Designing a minibinder for a PaREP1 family protein

How does a small protein grip a surface where oily and charged groups lie side by side? This site on a PaREP1 family protein from Pyrodictiaceae mixes leucines and aromatic rings with glutamates, lysines and an arginine, spread over helices and loops. Covering the nonpolar groups is generally favorable, while taking water away from a charge has a cost unless a partner replaces it.

The target sequence is: MGGLELNTLEKPLPKLVKDPAGYASTRLLEALLESILALEFLEKGYTRNAAGKAFQAWKALTAAILALELPRLESLLKSERERKWVKEKGILRTPTSRLLALASLLEKLGYEHFRAYTHVALNLHEYQYHGPDPDMELSRYRSRAEAVEDIERLIKVIVRHVERLGNKLGEKHTSEHKEALEHLRKRLEKIHN

The starting design, a helical minibinder of 82 residues, is: MSKEEKRKKLEFILKKLEKLEKDGFLSAESYLSMFLMVKELEDDGQKKVGENFEEFLKANPEKIAKSLKKFKKAVKEALKEV

Computed backbone of the complex, before any changes:
Amino acid sequence: MGGLELNTLEKPLPKLVKDPAGYASTRLLEALLESILALEFLEKGYTRNAAGKAFQAWKALTAAILALELPRLESLLKSERERKWVKEKGILRTPTSRLLALASLLEKLGYEHFRAYTHVALNLHEYQYHGPDPDMELSRYRSRAEAVEDIERLIKVIVRHVERLGNKLGEKHTSEHKEALEHLRKRLEKIHN
Amino acid sequence: MSKEEKRKKLEFILKKLEKLEKDGFLSAESYLSMFLMVKELEDDGQKKVGENFEEFLKANPEKIAKSLKKFKKAVKEALKEV
């Protein structure tokens, strides 16, 4: 991890309602750093821990996109109760039990396949706690290799989303984001060579 | 490294471990900072800190509480020596 003197995530998160772009910027950096940490665990062979970090990266990405899309989300939601829940809990906490519902909202806003990849993230969450399961009773992954493949796939998808969101972030897409993205691109290229 | 630098790094690690125990969660930035600091401490002769950190990283969720306690103990022992 050369050159990463990271202080951004040690500061309080920007307040979602006051500064949604700042909140999203911080959660996108979190998604990238969790992805880097997942690859560190993979390199050490600790696949269950790697899966857990990939899941956390996906939750951070989900929260970031929801924050950036908040005005469109509010128009999409039919009740004041739903709008209030999203702003006070849904985005801030990305609760595991509601993650597919949040992903479905993002698909309605044009984030194609987001629900499908959220299923991948949830499978990795199960793998974190249960490990490989040849009978697939507690985990969808029969082997460590199957889990590793999906960890890497999910991280590639996260990178693509963060790259595409750069235009929406403007100046909030900082050198820290760019350095983390470059690091991830290089690591992911080495895995497939 | 100086005694003061060593103390500051060990105190940082201890605070992060206490936060993890309290909140059940620790940020990726904190983990990555600990990677760097533990490496520096290990290179400066803190072998038990390094060994217990690796066991902590290796621990699966069902064993993480036990490995965290051991790692925290190693950090506290290192602090007593500074």

All structures and binding effects described here are computed predictions, not laboratory measurements. Each mutant is compared with the parent sequence, meaning the best design so far, and its mutations carry forward only if it becomes the new parent. Mutations are always in the binder.

What does A28→Y, in the binder's second helix, do to the interaction?

Result: Predicted affinity falls sharply. In the parent sequence, the methyl group of A28 rests against target L33 and E34. With tyrosine there, the binder can no longer be placed reliably on the target. A likely reason is that the ring needs more room than this close approach between helices allows.

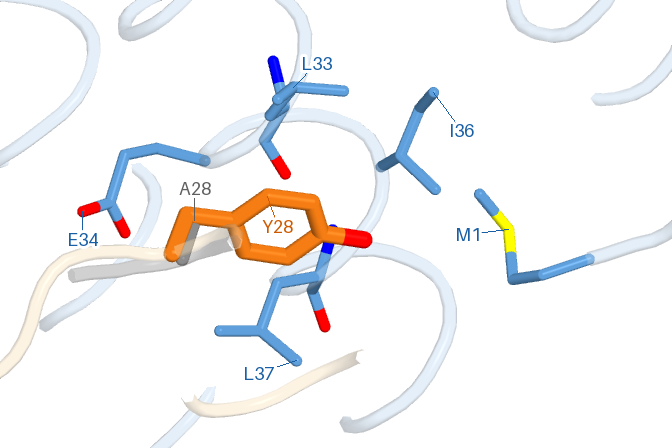
A28→Y is overlaid on the parent's pose near target M1, L33, E34, I36 and L37, with the old side chain gray, the new one orange and target residues blue. These views use one predicted model apiece and draw its polar contacts as dashes; only those that persist from model to model count as bonds in the text.

How does L57→M, in the third helix, fare?

Result: The mutant is expected to be a much weaker binder. Binder L57 lies against target F41, K44 and Y46, and its backbone hydrogen-bonds to target N49. Methionine is also nonpolar, yet the mutant has no dependable binding arrangement. This suggests that leucine's branched shape suits the spot better than a longer, more flexible chain.

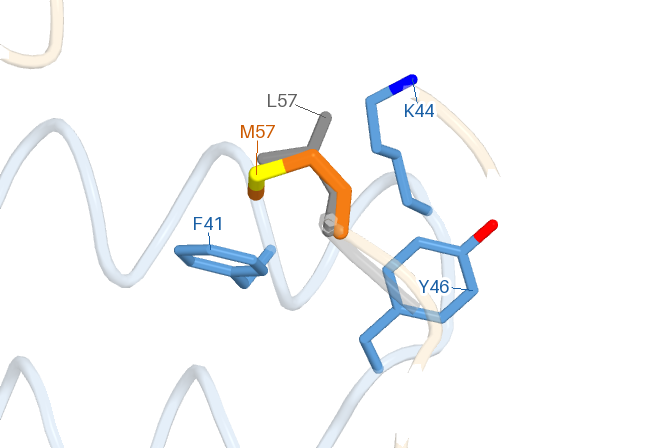
L57→M is superimposed on the parent's pose beside target F41, K44 and Y46.

What follows from S30→V in the second helix?

Result: Predicted affinity rises, and this mutant becomes the parent sequence. Serine hydrogen-bonds to target E10, whereas valine simply presses against it. A hydrogen bond near solvent may be worth little because water can supply the same thing, so the added nonpolar surface is plausibly the better trade.

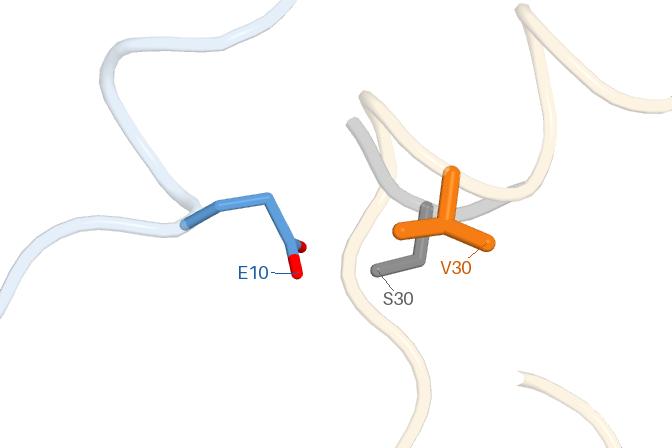
S30→V is shown next to target E10.

What about K9→Y in the first helix?

Result: The modelled interaction gets stronger, and Y9 is kept. The lysine has no lasting contact with the target, while the tyrosine grazes target L6 in the N-terminal loop. An aromatic ring is a reasonable neighbor for leucine, though so light a touch may not explain the whole gain. Elsewhere, binder E29 loses contact with target N7.

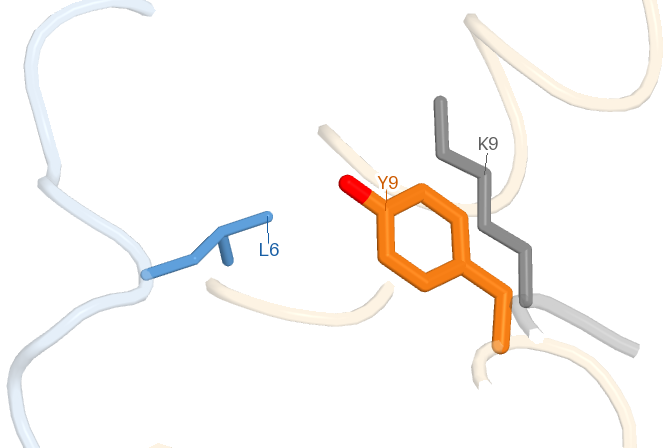
K9→Y appears with target L6.

How do V30→S and L36→E in the second helix combine with E54→K in the third?

Result: The predicted loss is large, and the mutant has no well-defined placement. In the parent, binder V30 touches target E10, binder L36 has no regular partner, and binder E54 forms a salt bridge with target K44 and a hydrogen bond with target Y46. Lysine at 54 would put like charges together, and serine at 30 undoes an earlier gain, but the share of each mutation is unknown.

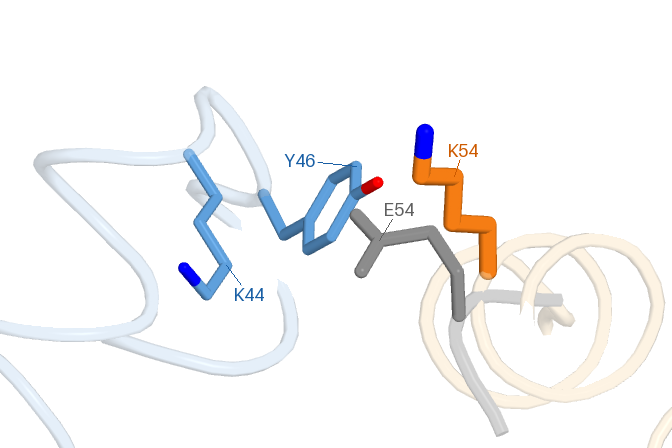
E54→K is shown with target K44 and Y46.

Does M37→V, in the second helix, change the picture?

Result: This mutant outperforms the parent sequence in silico and replaces it. Methionine leans on target L6, while the shorter valine only brushes target L4 and L6. A compact side chain may accommodate the loop more easily, but the contacts offer no clear explanation.

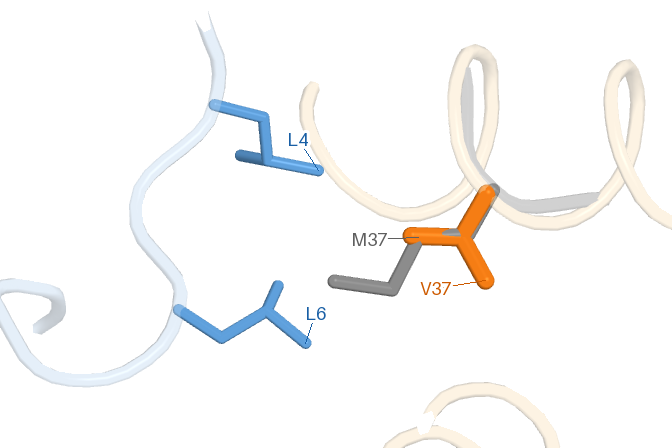
M37→V is drawn beside target L4 and L6.

What happens with N60→Q, in the loop after the third helix?

Result: The modelled interaction gets much weaker. Asparagine sits against target R48, and glutamine keeps that contact while adding hydrogen bonds to target R48 and N49. However, binder A28 parts from target L37, and binder P61 from target Q128. The extra methylene may nudge the whole binder out of position, so new local bonds have to be weighed against distant losses.

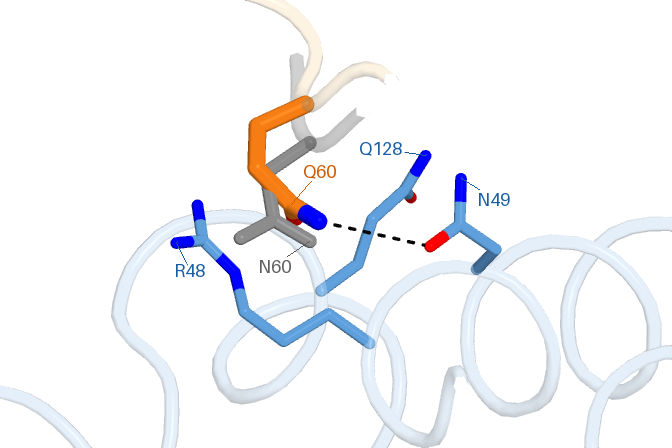
N60→Q is shown among target R48, N49 and Q128.

What is the effect of reversing a charge in the second helix with E40→R?

Result: Predicted affinity is about unchanged, and the parent stays. The binder's glutamate has no persistent target contact, and arginine just reaches target L4. Neither finds a charged partner across the interface, which may be why the sign matters little.

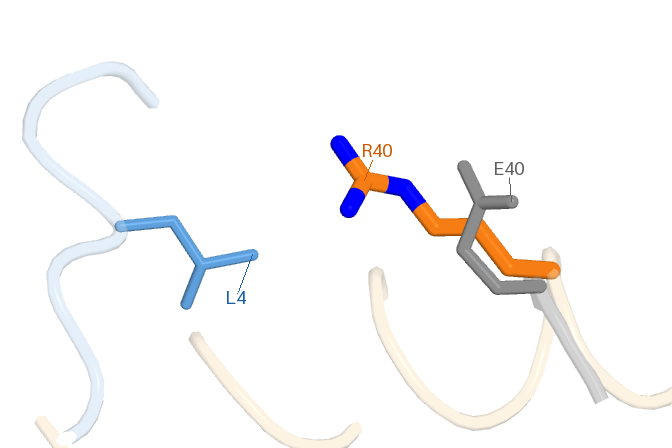
E40→R appears near target L4.

And what of E29→K, earlier in the same helix?

Result: The mutant is roughly level with its parent in silico and is set aside. Binder E29 touches target L9 and L33 and hydrogen-bonds to the backbone of target E10. Lysine keeps the leucine contacts and trades that bond for a salt bridge with target E176, while binder A28 loses target L37. The gains and losses may simply cancel.

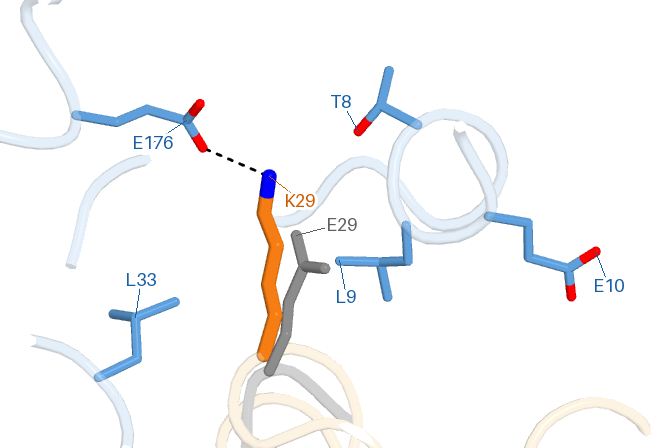
E29→K is shown with target T8, L9, E10, L33 and E176.

How does the second helix respond to A28→W?

Result: A far weaker binder is expected. In the current parent, A28 nestles among target L33, E34 and L37, and with tryptophan no trustworthy complex emerges. Taken with the tyrosine mutant, this points to a space too tight for an aromatic ring.

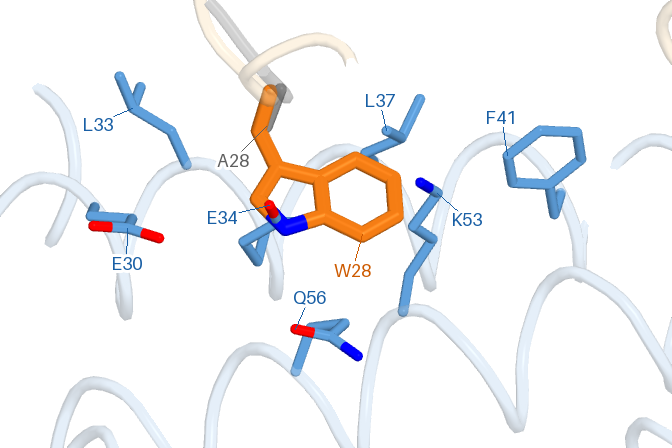
A28→W is overlaid on the parent's pose amid target E30, L33, E34, L37, F41, K53 and Q56.

What comes of K48→I in the third helix, N60→G in the following loop and A65→K in the fourth helix?

Result: Predicted affinity drops steeply, and the binder's position becomes uncertain. Of the original residues, only N60 consistently meets the target, at R48. Glycine would remove that side chain and loosen the loop, but the other mutations could disturb the binder's own fold, so the cause stays unresolved.

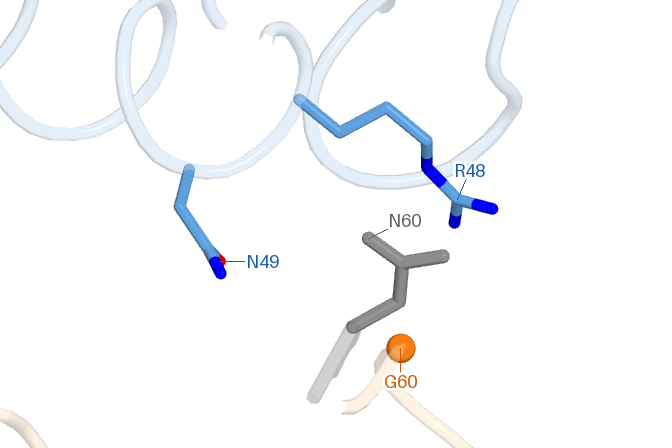
N60→G is superimposed on the parent's pose beside target R48 and N49.

Where does E29→R, in the second helix, leave the design?

Result: The modelled interaction is about as strong as before, so the parent is retained. Like glutamate, arginine lies along target L9 and L33. Its hydrogen bond goes to the backbone of target L9 instead of E10, and it forms a salt bridge with target E176. Binder S33 also gains contact with target L9, and binder F35 with target K44. As with lysine, the new charge pair brings no clear benefit.

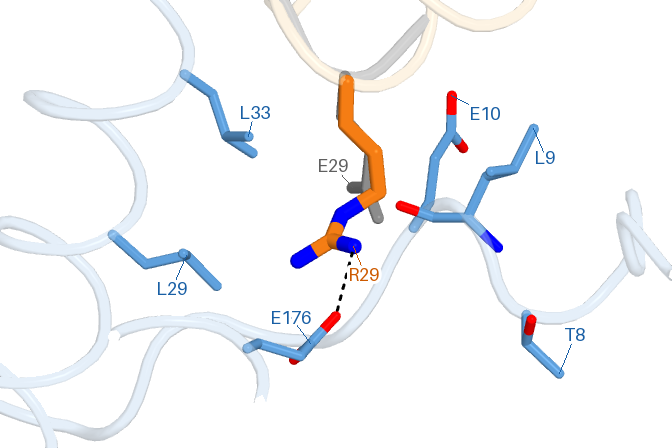
E29→R is drawn with target T8, L9, E10, L29, L33 and E176.

Does K58→R, in the third helix, make a difference?

Result: The mutant underperforms in silico. Both side chains are positive and both rest on target Y46, so the local contacts do not explain the decline. Binder E29 does lose its contact with target L33, perhaps reflecting a small shift in how the binder sits.

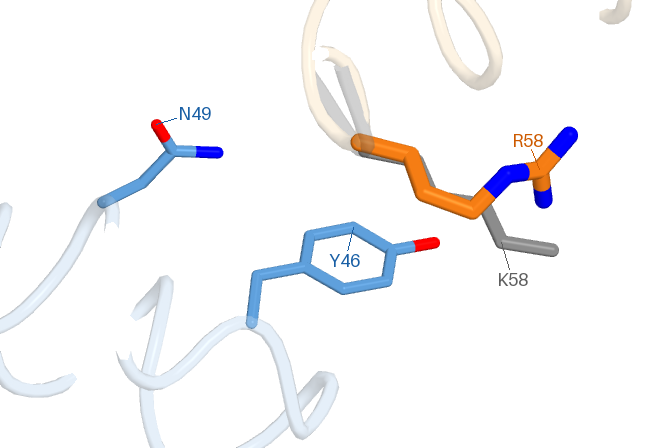
K58→R appears beside target Y46 and N49.

What do I13→L in the first helix, F35→I in the second and E62→G in the loop after the third do together?

Result: They bring a large predicted loss. Position 13 has no stable target contact either way. Binder F35 spans target L37 and E40, but isoleucine reaches only the glutamate, and glycine at 62 gives up the salt bridge with target R48. Binder Y9, F12 and A28 also lose their respective contacts with target L6, L9 and L37, although binder E29 gains some on the N-terminal loop. Thinner leucine coverage and the missing charge pair are both plausible causes.

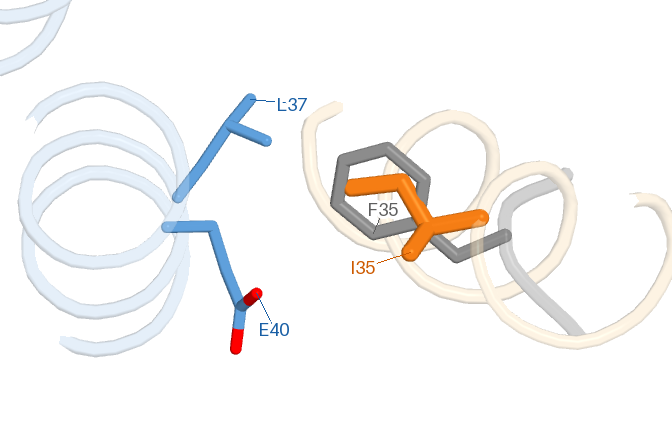
F35→I is shown with target L37 and E40.

How does a mutant with E29→R, S33→V and E40→R, all in the second helix, compare?

Result: It is expected to be a stronger binder and becomes the parent sequence. Binder R29 again touches target L9 and L33, bonds to the L9 backbone and pairs with target E176. Where binder S33 only skims target L4 and L9, valine settles against L9. Binder R40 now lightly meets target G2, G3 and L4, and binder K8 gains contact with target L6. Each arginine is neutral alone, so valine's nonpolar fit is an appealing explanation, but it is never tested singly and may depend on the other mutations.

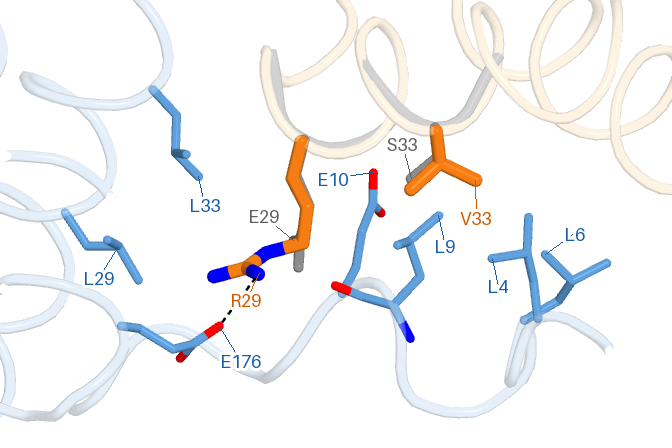
E29→R and S33→V are shown with target L4, L6, L9, E10, L29, L33 and E176.

What if the same helix receives R29→H, V33→T and F35→S?

Result: The modelled interaction weakens greatly. Histidine keeps arginine's leucine contacts and backbone bond but lacks the salt bridge to target E176. Threonine only grazes target L6 and L9, and serine abandons phenylalanine's contacts with target L37 and E40. The binder seems to shift, gaining contacts with target E34 and K53 while its L57 leaves target K44 and Y46. Lost nonpolar surface probably contributes, though no mutation is isolated.

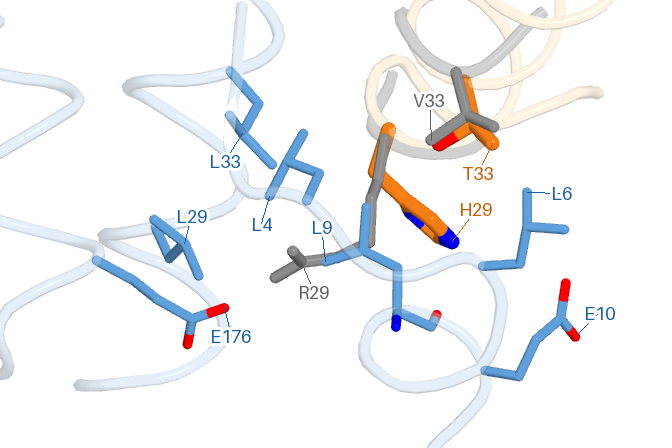
R29→H and V33→T appear with target L4, L6, L9, E10, L29, L33 and E176.

How do R29→E and F35→K in the second helix fare alongside the loop mutation E62→I?

Result: Predicted affinity falls a long way. Glutamate at 29 still touches target L9 but loses target L33 and E176. Lysine at 35 forms a salt bridge with target E40 yet no longer covers target L37, and isoleucine at 62 exchanges the bridge to target R48 for a faint contact with target Y129. Binder L32 also separates from target I36 and L37. The new charge pair, even with fresh contacts at target E34, K53 and Q56, apparently cannot offset these combined losses.

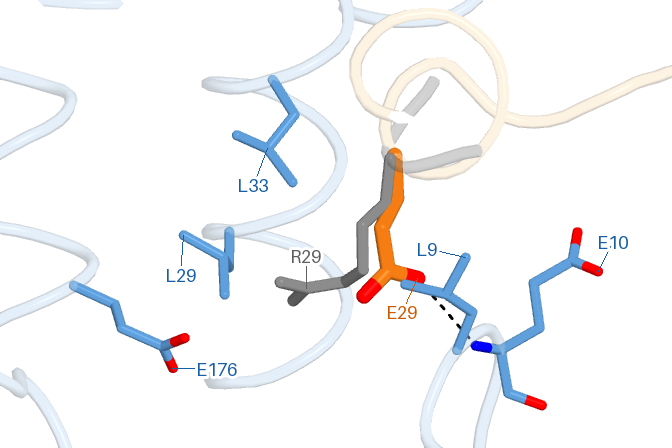
R29→E is drawn with target L9, E10, L29, L33 and E176.

The best design overall carries K9→Y, E29→R, S30→V, S33→V, M37→V and E40→R. Its interface is modelled with confidence, and it is expected to be a much stronger binder than the starting design.

Its sequence is: MSKEEKRKYLEFILKKLEKLEKDGFLSARVYLVMFLVVKRLEDDGQKKVGENFEEFLKANPEKIAKSLKKFKKAVKEALKEV

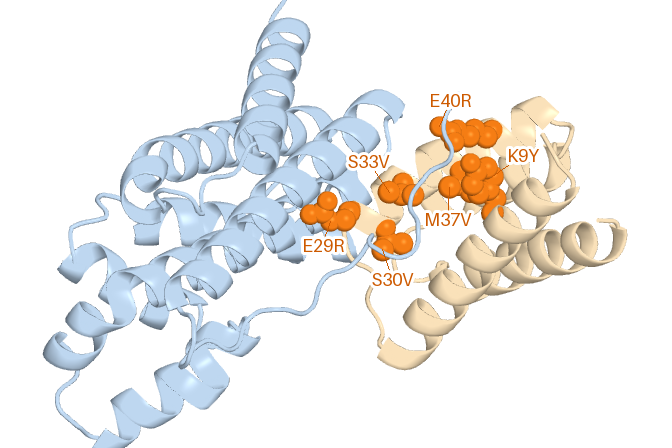
The final complex shows the target in pale blue and the binder in pale orange, with side chains that differ from the start as orange spheres.

What, then, does this target want? Against its helical patch of L33, I36 and L37, the predictions favor a small alanine at binder position 28, accompanied by the larger Y31, L32 and F35. Along the target's N-terminal loop, they favor an aromatic Y9 and compact valines at binder positions 30 and 37, with binder F12 also covering the leucines. Binder V33 is favored in combination with R29 and R40, while position 29 alone accepts glutamate, lysine or arginine about equally.

At the other end of the interface, the predictions favor keeping the original side chains: branched L57 against target F41, K44 and Y46, K58 beside target Y46, and the short amide of N60 against target R48. Acidic binder E54 and E62 pair with target K44 and R48, although the evidence for them, as for F35, comes only from mutants with several changes.

The predictions argue against aromatic bulk at 28 and against even the conservative replacements tried at 57, 58 and 60. They also give little reason to pursue an extra hydrogen bond or salt bridge when it comes at the expense of close contact with the target's leucines.